The edge of a β-sheet poses a double chemical problem: a binder has to pair with exposed backbone groups while covering a face that mixes hydrophobic side chains with histidines. Here that sheet belongs to an IS200-like transposase from Methylophaga, shown as what may be a single domain, and the starting design is a 72-residue minibinder.

Target: MARLPRLVLPDQPLHIMHRGNNRQNIFENEEDMARILDDIAESRAKTDCQLHAYVVMTNHLHLLLSLKDKHELTVFMQSMTNRYVRYFNASRKRTGTIWENQWGQSV

Starting design: RPPPRFRIGVPRESLESRISREAIIRFLRRTRDDLVVEAFGAEDFSDIPVDFRWREAPDGIIEIEVVDRAEQ

Modelled complex:
Amino acid sequence: MARLPRLVLPDQPLHIMHRGNNRQNIFENEEDMARILDDIAESRAKTDCQLHAYVVMTNHLHLLLSLKDKHELTVFMQSMTNRYVRYFNASRKRTGTIWENQWGQSV
Amino acid sequence: RPPPRFRIGVPRESLESRISREAIIRFLRRTRDDLVVEAFGAEDFSDIPVDFRWREAPDGIIEIEVVDRAEQ
Repeated sequence: MARLPRLVLPDQPLHIMHRGNNRQNIFENEEDMARILDDIAESRAKTDCQLHAYVVMTNHLHLLLSLKDKHELTVFMQSMTNRYVRYFNASRKRTGTIWENQWGQSV
Repeated sequence: RPPPRFRIGVPRESLESRISREAIIRFLRRTRDDLVVEAFGAEDFSDIPVDFRWREAPDGIIEIEVVDRAEQ
């Protein structure tokens, strides 16, 4: 029997951490900081996410979220990370990924 | 005026619930090492006792600072 995945419960806030590839700086100025906050807001609008707190640093971010299930978390994370990488690449005239393959999560 | 090295925010509505406030405090404590390194640039942050201070900012966000507790 396969091991059950980590569950997402609506009454249990989740701590999310996500980082740039090779710990590269991905939030380098005020425009970057403002953009990721907009991406978070747009991704909240796609889901019934409650954002409790955020920390955005130079090479990673932390979020404290409540969501109803794992699907909503996946939709939120994909929306946020895809929006930001498109902005980041366009602003620096580059292509490719900027995020590590998986985010961290805990309770 | 150097550019900010990090942004910390809590939507005001999150502070209206006791459950949310407790979760936020736990969240900030769990991220403490990262916050200390980013705020002070210290390689040996274990010697820096810090607190969090809350300030009301525009747009419904409570701004949070990492403060060296030894500074009085």

The binder's first strand runs along the target's edge, with binder R7 and G9 forming backbone hydrogen bonds to target V56 and Y54. Its second helix lies across the sheet's face. All structures and binding effects described here are computed, and none has been measured. Each variant is compared with the parent, the best design up to that point, and every substitution is in the binder.

## S14T + T31H

S14, in the first helix, hydrogen-bonds to the backbone of target L51 and rests against H52. T31, in the second helix, touches target H62. The predicted effect is negative. T14 keeps the serine's contacts, but H31 meets target H15 instead of H62, and binder I24 and F27 both lose target A53, with F27 also losing L63. The larger histidine may shift the helix, though the threonine could contribute.

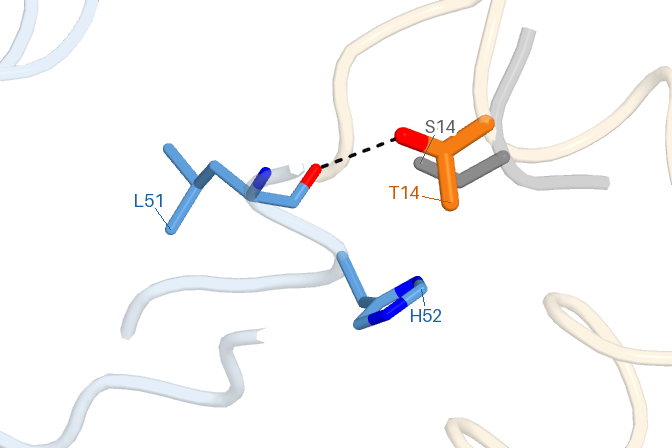
S14T beside target L51 and H52, with the old side chain gray, the new one orange and target residues blue. The close-ups each come from a single predicted structure, whose polar contacts are dashed; a bond that most other predictions lack is treated as absent in the text.

## R5N + R30K

R5, in the opening loop, only grazes target M33 and V56 through T58. R30, in the second helix, lies against target H15 and hydrogen-bonds to the backbone of V107. The model sees essentially no change. Both new residues reproduce the old contacts, which probably explains the tie. Elsewhere, binder E38 gains target T58 and binder L35 loses target V55.

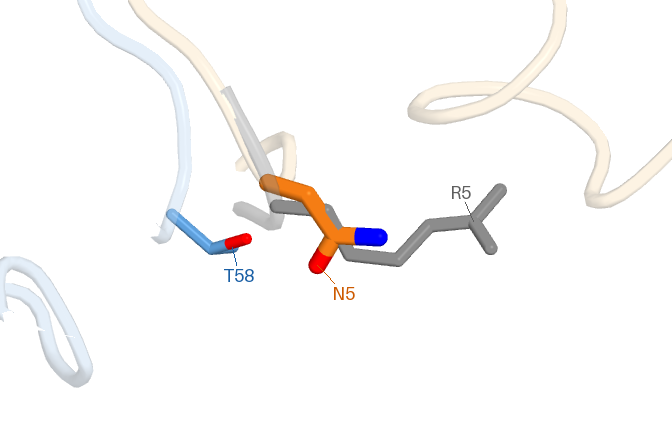
R5N near target T58.

## I8E + D34P

I8, on the first strand, sits against target V55. D34, in the second helix, touches target M57 and hydrogen-bonds to H60 and H62. The result is a large predicted loss, with no reliable bound structure. Either substitution could be responsible: glutamate puts a charge against a hydrophobic side chain, while proline removes the aspartate's hydrogen bonds and tends to disrupt a helix.

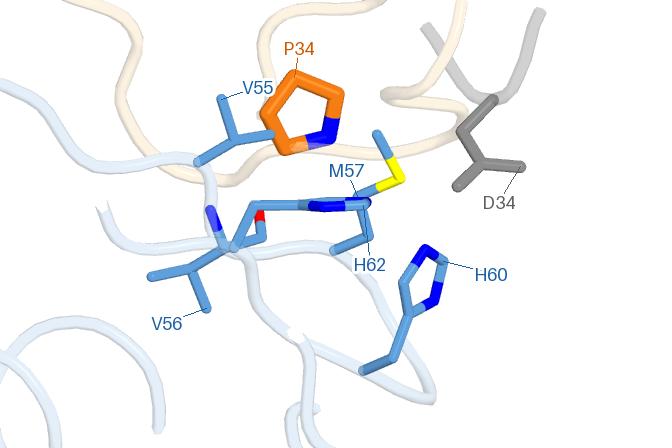
D34P, with the variant laid onto the earlier design's pose, near target V55, V56, M57, H60 and H62.

## F27Q + L35R

Both positions are on the second helix. Binder F27 nestles among target H15, A53, V55, H62, L63 and L64, and L35 covers target V55 and M57. By the model, this variant is far less likely to bind, and it cannot be placed with confidence. Polar and charged groups replace hydrocarbon over a largely nonpolar patch, where shedding their water is probably costly.

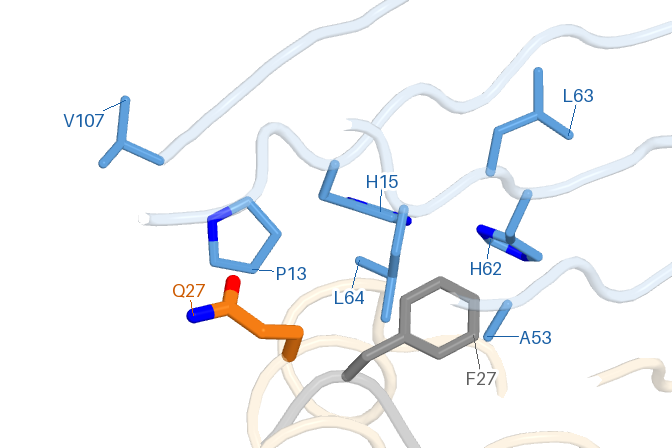
F27Q among target P13, H15, A53, H62, L63, L64 and V107.

## F6W + F27Y

F6, in the opening loop, leans on target M57, while binder F27 fills the site between target H15, V55 and L64. The predicted effect is strongly negative, and the binding arrangement becomes uncertain. Although both positions stay aromatic, both grow. The tyrosine hydroxyl may lack room or a partner, or the tryptophan may crowd the strand edge.

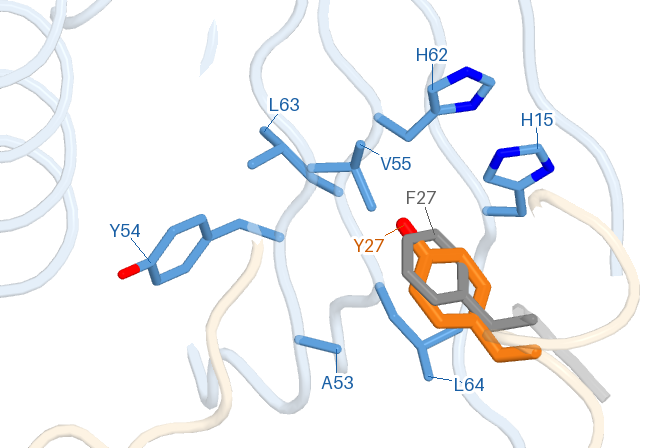
F27Y surrounded by target H15, A53, Y54, V55, H62, L63 and L64.

## F27H + L28V

Binder F27 lies on the sheet's face, and its neighbor L28 just brushes target V55. A large loss is predicted, with no dependable model of the complex. Histidine retains a flat ring but is smaller and more polar than phenylalanine, so it may suit the site poorly. Valine, which is less comfortable in helices than leucine, could add to the cost.

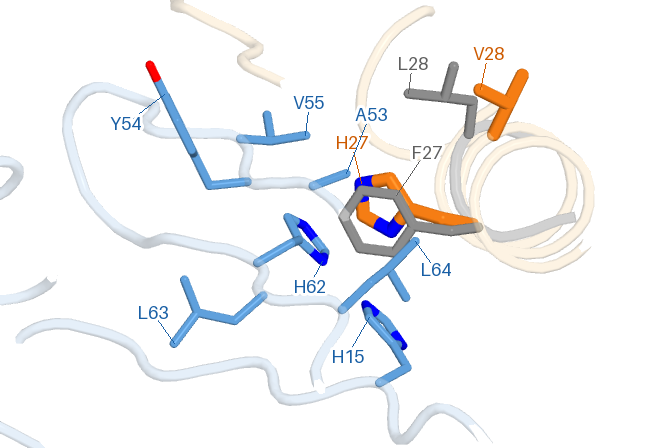
F27H and L28V with target H15, A53, Y54, V55, H62, L63 and L64.

## R18P + R30A

R18, in the second helix, has no lasting contact with the target, whereas R30 reaches target H15 and the V107 backbone. Predicted binding is about level with the parent. P18 also stays clear, and A30 scarcely reaches H15 and gives up the hydrogen bond, which suggests that bond is dispensable. Binder P11 picks up target H52, while binder I24 and L35 lose target A53 and V55, respectively.

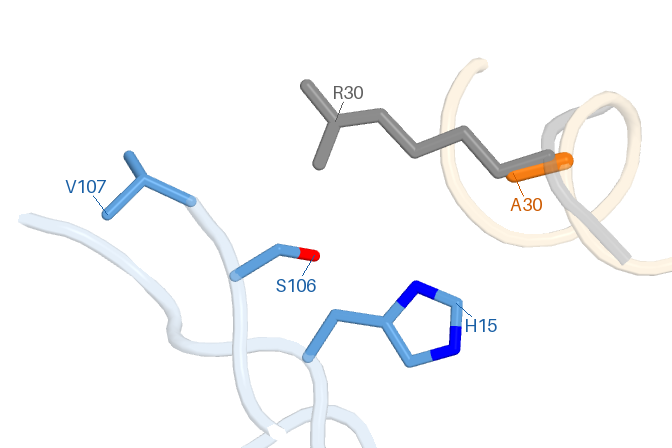
R30A near target H15, S106 and V107.

## F27N + R30K

This variant changes both the binder ring that sits against target V55 and L64 and the arginine that reaches target V107. The model rates it much less likely to bind and settles on no trustworthy placement. Since R30K was tolerated alongside R5N, F27N is the likelier cause: a short, polar amide can hardly fill the space a phenyl ring leaves.

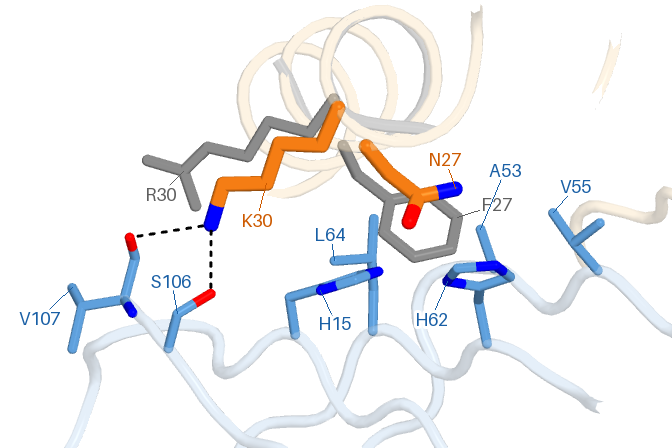
F27N and R30K with target H15, A53, V55, H62, L64, S106 and V107.

## R5L + L35M

R5 has only glancing contacts around target M33 and T58, and L35 spans target V55 and M57. Replacing them brings a predicted loss. L5 settles against target E28, N29 and M33, but M35 holds only M57, and binder V10 loses target A53. The added loop contacts may not make up for looser packing on the sheet.

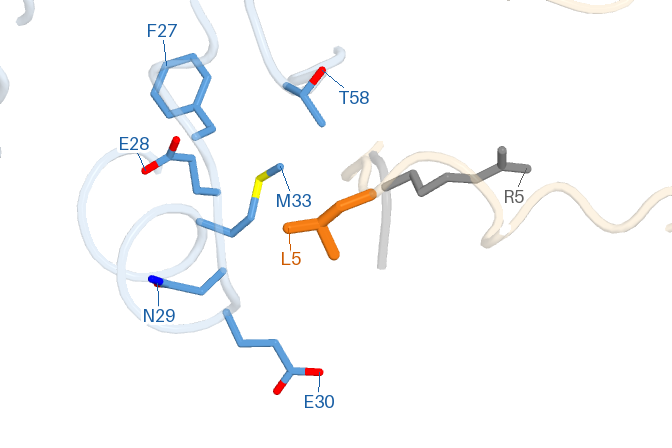
R5L beside target F27, E28, N29, E30, M33 and T58.

## G9R + D34W

G9 pairs with target Y54 through its backbone, and D34 bonds to target H60 and H62 while touching M57. The predicted effect is neutral. R9 keeps the backbone bond and adds side-chain packing on Y54, while W34 spreads over target M17, R19, H60 and H62. Binder E38 gains salt bridges to target R19 and R23, and binder S14 bonds to the target H52 backbone. However, binder R7 loses target M33 and its V56 backbone bond, and binder V10 loses target A53. The gains appear to be offset by a less complete strand pairing.

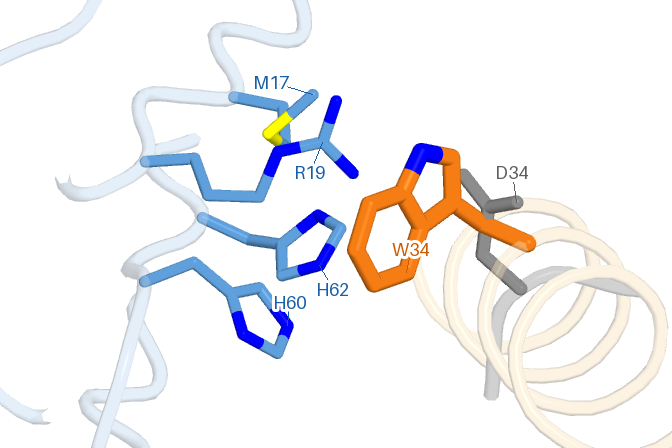
D34W, with the old binder laid onto the new pose, near target M17, R19, H60 and H62.

## E13A + L35M

E13, in the first helix, is barely within reach of target R44, and L35 rests on target V55 and M57. This variant is less likely to bind, by the model. A13 makes no stable contact, and M35 keeps both of the leucine's partners. Binder P11 gains target H52 as binder I24 loses target A53. These contacts do not clearly explain the result, although L35M has now appeared in both this predicted loss and an earlier one.

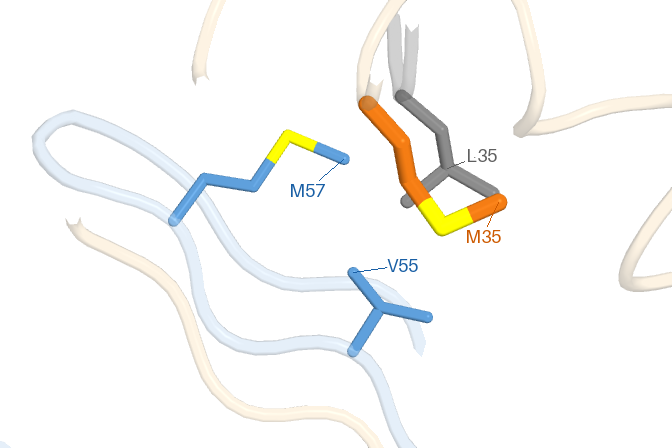
L35M against target V55 and M57.

## I8T + I61L

I8 lies against target V55, and I61, on the binder's third strand, only skims target Y54. The predicted effect is negative. T8 still touches V55 and adds a hydrogen bond to the Y54 backbone, while L61 stays marginal. The new bond may not repay the hydrophobic surface given up, or leucine may suit the binder's own sheet less well.

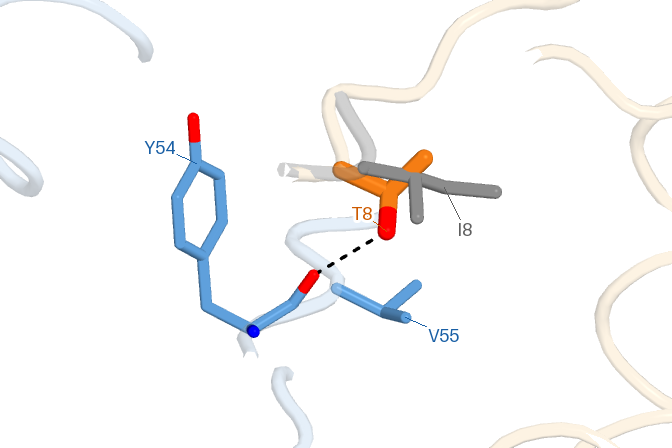
I8T beside target Y54 and V55.

## F6L + R30A

F6 contacts target M57 from the opening loop, and R30 engages target H15 and V107. Together the substitutions give a predicted gain, and this variant becomes the parent. L6 keeps M57, A30 hardly touches H15, and binder I24 loses target A53, so added contacts do not account for it. R30A was neutral alongside R18P, which hints that the smaller leucine fits better beside M57, but neither substitution is tested alone.

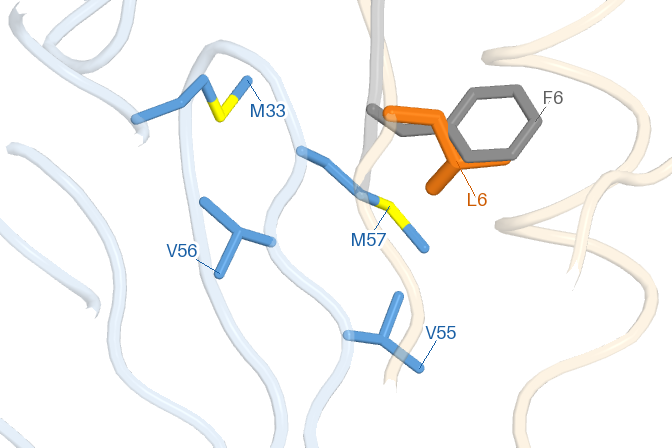
F6L near target M33, V55, V56 and M57.

## R5N + L35I

In the new parent, R5 touches target T58, and L35 still covers target V55 and M57. The predicted effect is positive, so both substitutions are carried forward with L6 and A30. N5 now lies against target E28, and I35 keeps V55 while releasing M57. The branched isoleucine may sit more snugly on the valine. R5N made no evident difference when paired with R30K, but the background has changed, so the credit remains shared.

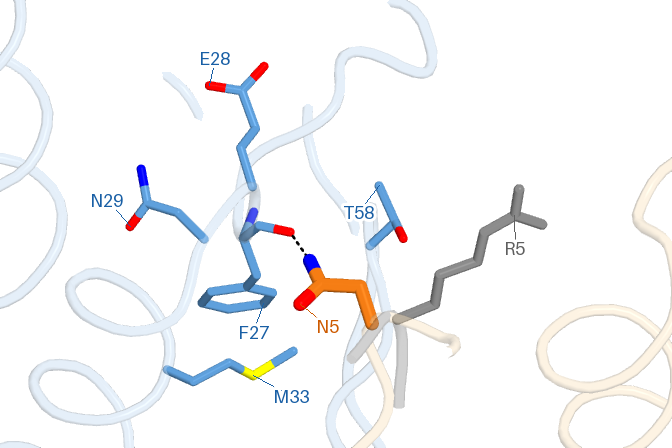
R5N near target F27, E28, N29, M33 and T58.

## I24A + E38I

On the second helix, I24 presses on target H52. E38 contacts target M57 and T58, hydrogen-bonding to both the backbone and side chain of T58. The model predicts a large loss and offers no convincing complex. Alanine removes packing at one part of the helix and isoleucine removes hydrogen bonding at another, and either might unseat it.

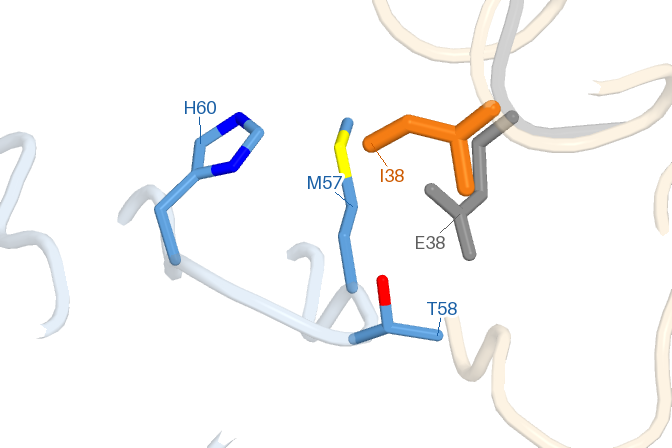
E38I beside target M57, T58 and H60.

## R7I + G9Y

R7 now forms a salt bridge with target E30, touches M33 and pairs with the V56 backbone, while G9 pairs with target Y54. Binding becomes far less likely by the model, and the binder's position is unresolved. Isoleucine cannot make the salt bridge, and tyrosine may crowd the strand edge. Position 9 accepted arginine earlier, so glycine itself does not seem to be required.

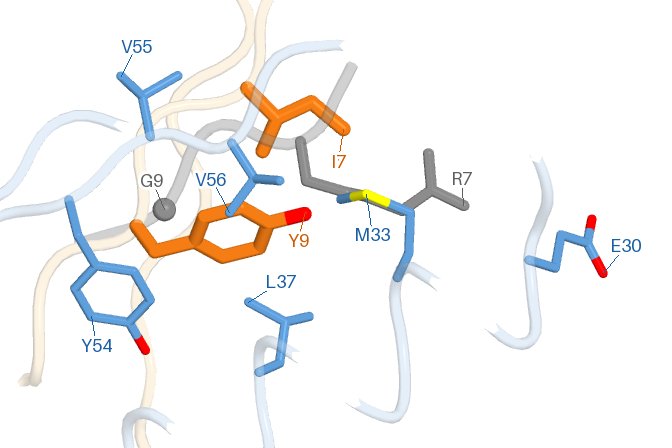
G9Y and R7I with target E30, M33, L37, Y54, V55 and V56.

## V10G + S20Y

V10, on the first strand, sits against target A53, and S20, in the second helix, lightly touches target H52. The predicted effect is strongly negative, leaving no credible bound arrangement. Glycine strips away a hydrophobic contact and makes the strand more flexible, while tyrosine may be too large for the space near H52. Their contributions cannot be separated.

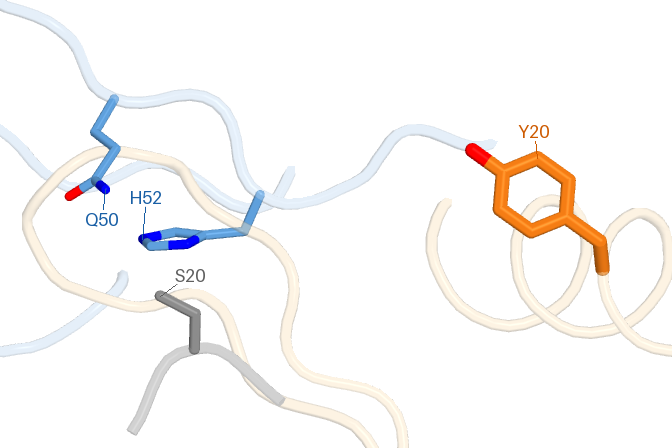
S20Y, with the variant laid onto the earlier design's pose, near target Q50 and H52.

## E13A + S14A

In this parent, E13 forms a salt bridge with target R44, and S14 bonds to the target L51 backbone and touches H52. The prediction is essentially unchanged, and the parent stays. A14 keeps the H52 contact, but both polar interactions disappear. They may be worth little at the exposed rim, or alanine's preference for helices may compensate.

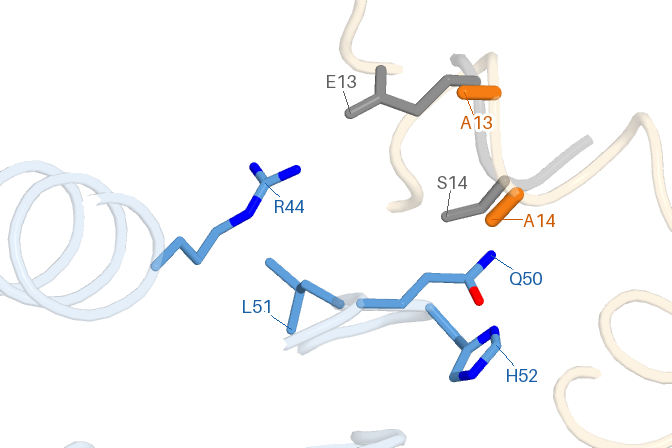
S14A and E13A near target R44, Q50, L51 and H52.

## S14L + I24S

S14 and I24 both touch target H52, and the serine also bonds to the L51 backbone. A large predicted loss follows, with no placement the model trusts. Because S14A was tolerated, the missing hydrogen bond is an unlikely explanation. Leucine may be too bulky at 14, or serine too small and polar at 24, where alanine also accompanied a large predicted loss.

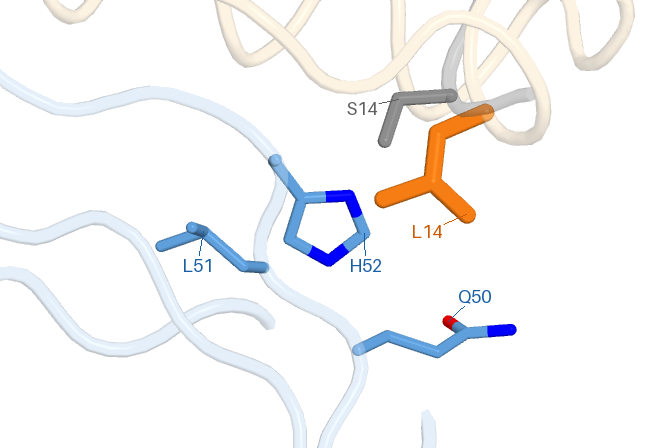
S14L beside target Q50, L51 and H52.

## What the predictions favor

The best design carries R5→N + F6→L + R30→A + L35→I. It has a confidently modelled interface and a large predicted gain over the start.

Final design: RPPPNLRIGVPRESLESRISREAIIRFLRATRDDIVVEAFGAEDFSDIPVDFRWREAPDGIIEIEVVDRAEQ

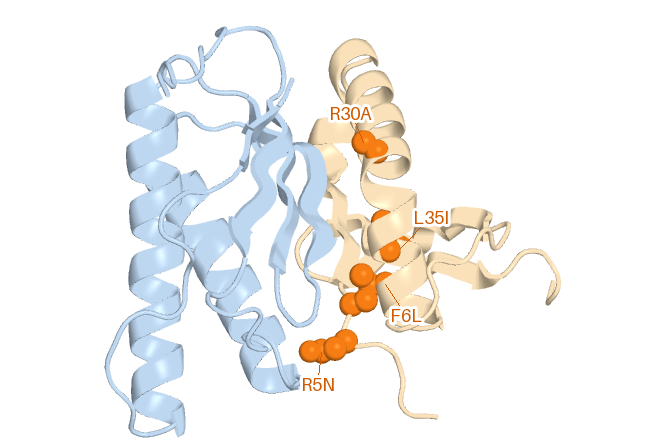
The whole final complex, with the target pale blue, the binder pale orange and side chains that differ from the start as orange spheres.

The predictions favor a binder strand paired with target Y54 and V56, with hydrophobic side chains at binder 8 and 10 covering target V55 and A53, and arginine at 7 reaching target E30. On the helix, they favor phenylalanine at 27, set among target H15, V55, H62 and L64. Every variant that replaces it has a large predicted loss, though each also carries a second substitution.

Around that core, the preferred design has leucine at binder 6, isoleucine at 24 against target H52, and isoleucine at 35 against target V55. Binder T31 touches target H62, D34 bonds to target H60 and H62, and E38 bonds to target T58, although tryptophan at 34 is tolerated alongside G9R. The polar contacts of binder 13, 14 and 30 appear optional, and alanine is accepted at each.

The predictions argue against polar or charged residues at 8 and 27, small residues at 10 and 24, methionine or arginine at 35, and proline at 34. Added bulk at 6, 14 and 20 also looks risky. Since all these inferences come from paired substitutions, the firmest guidance is to preserve the strand pairing and the close hydrophobic fit over the target's sheet.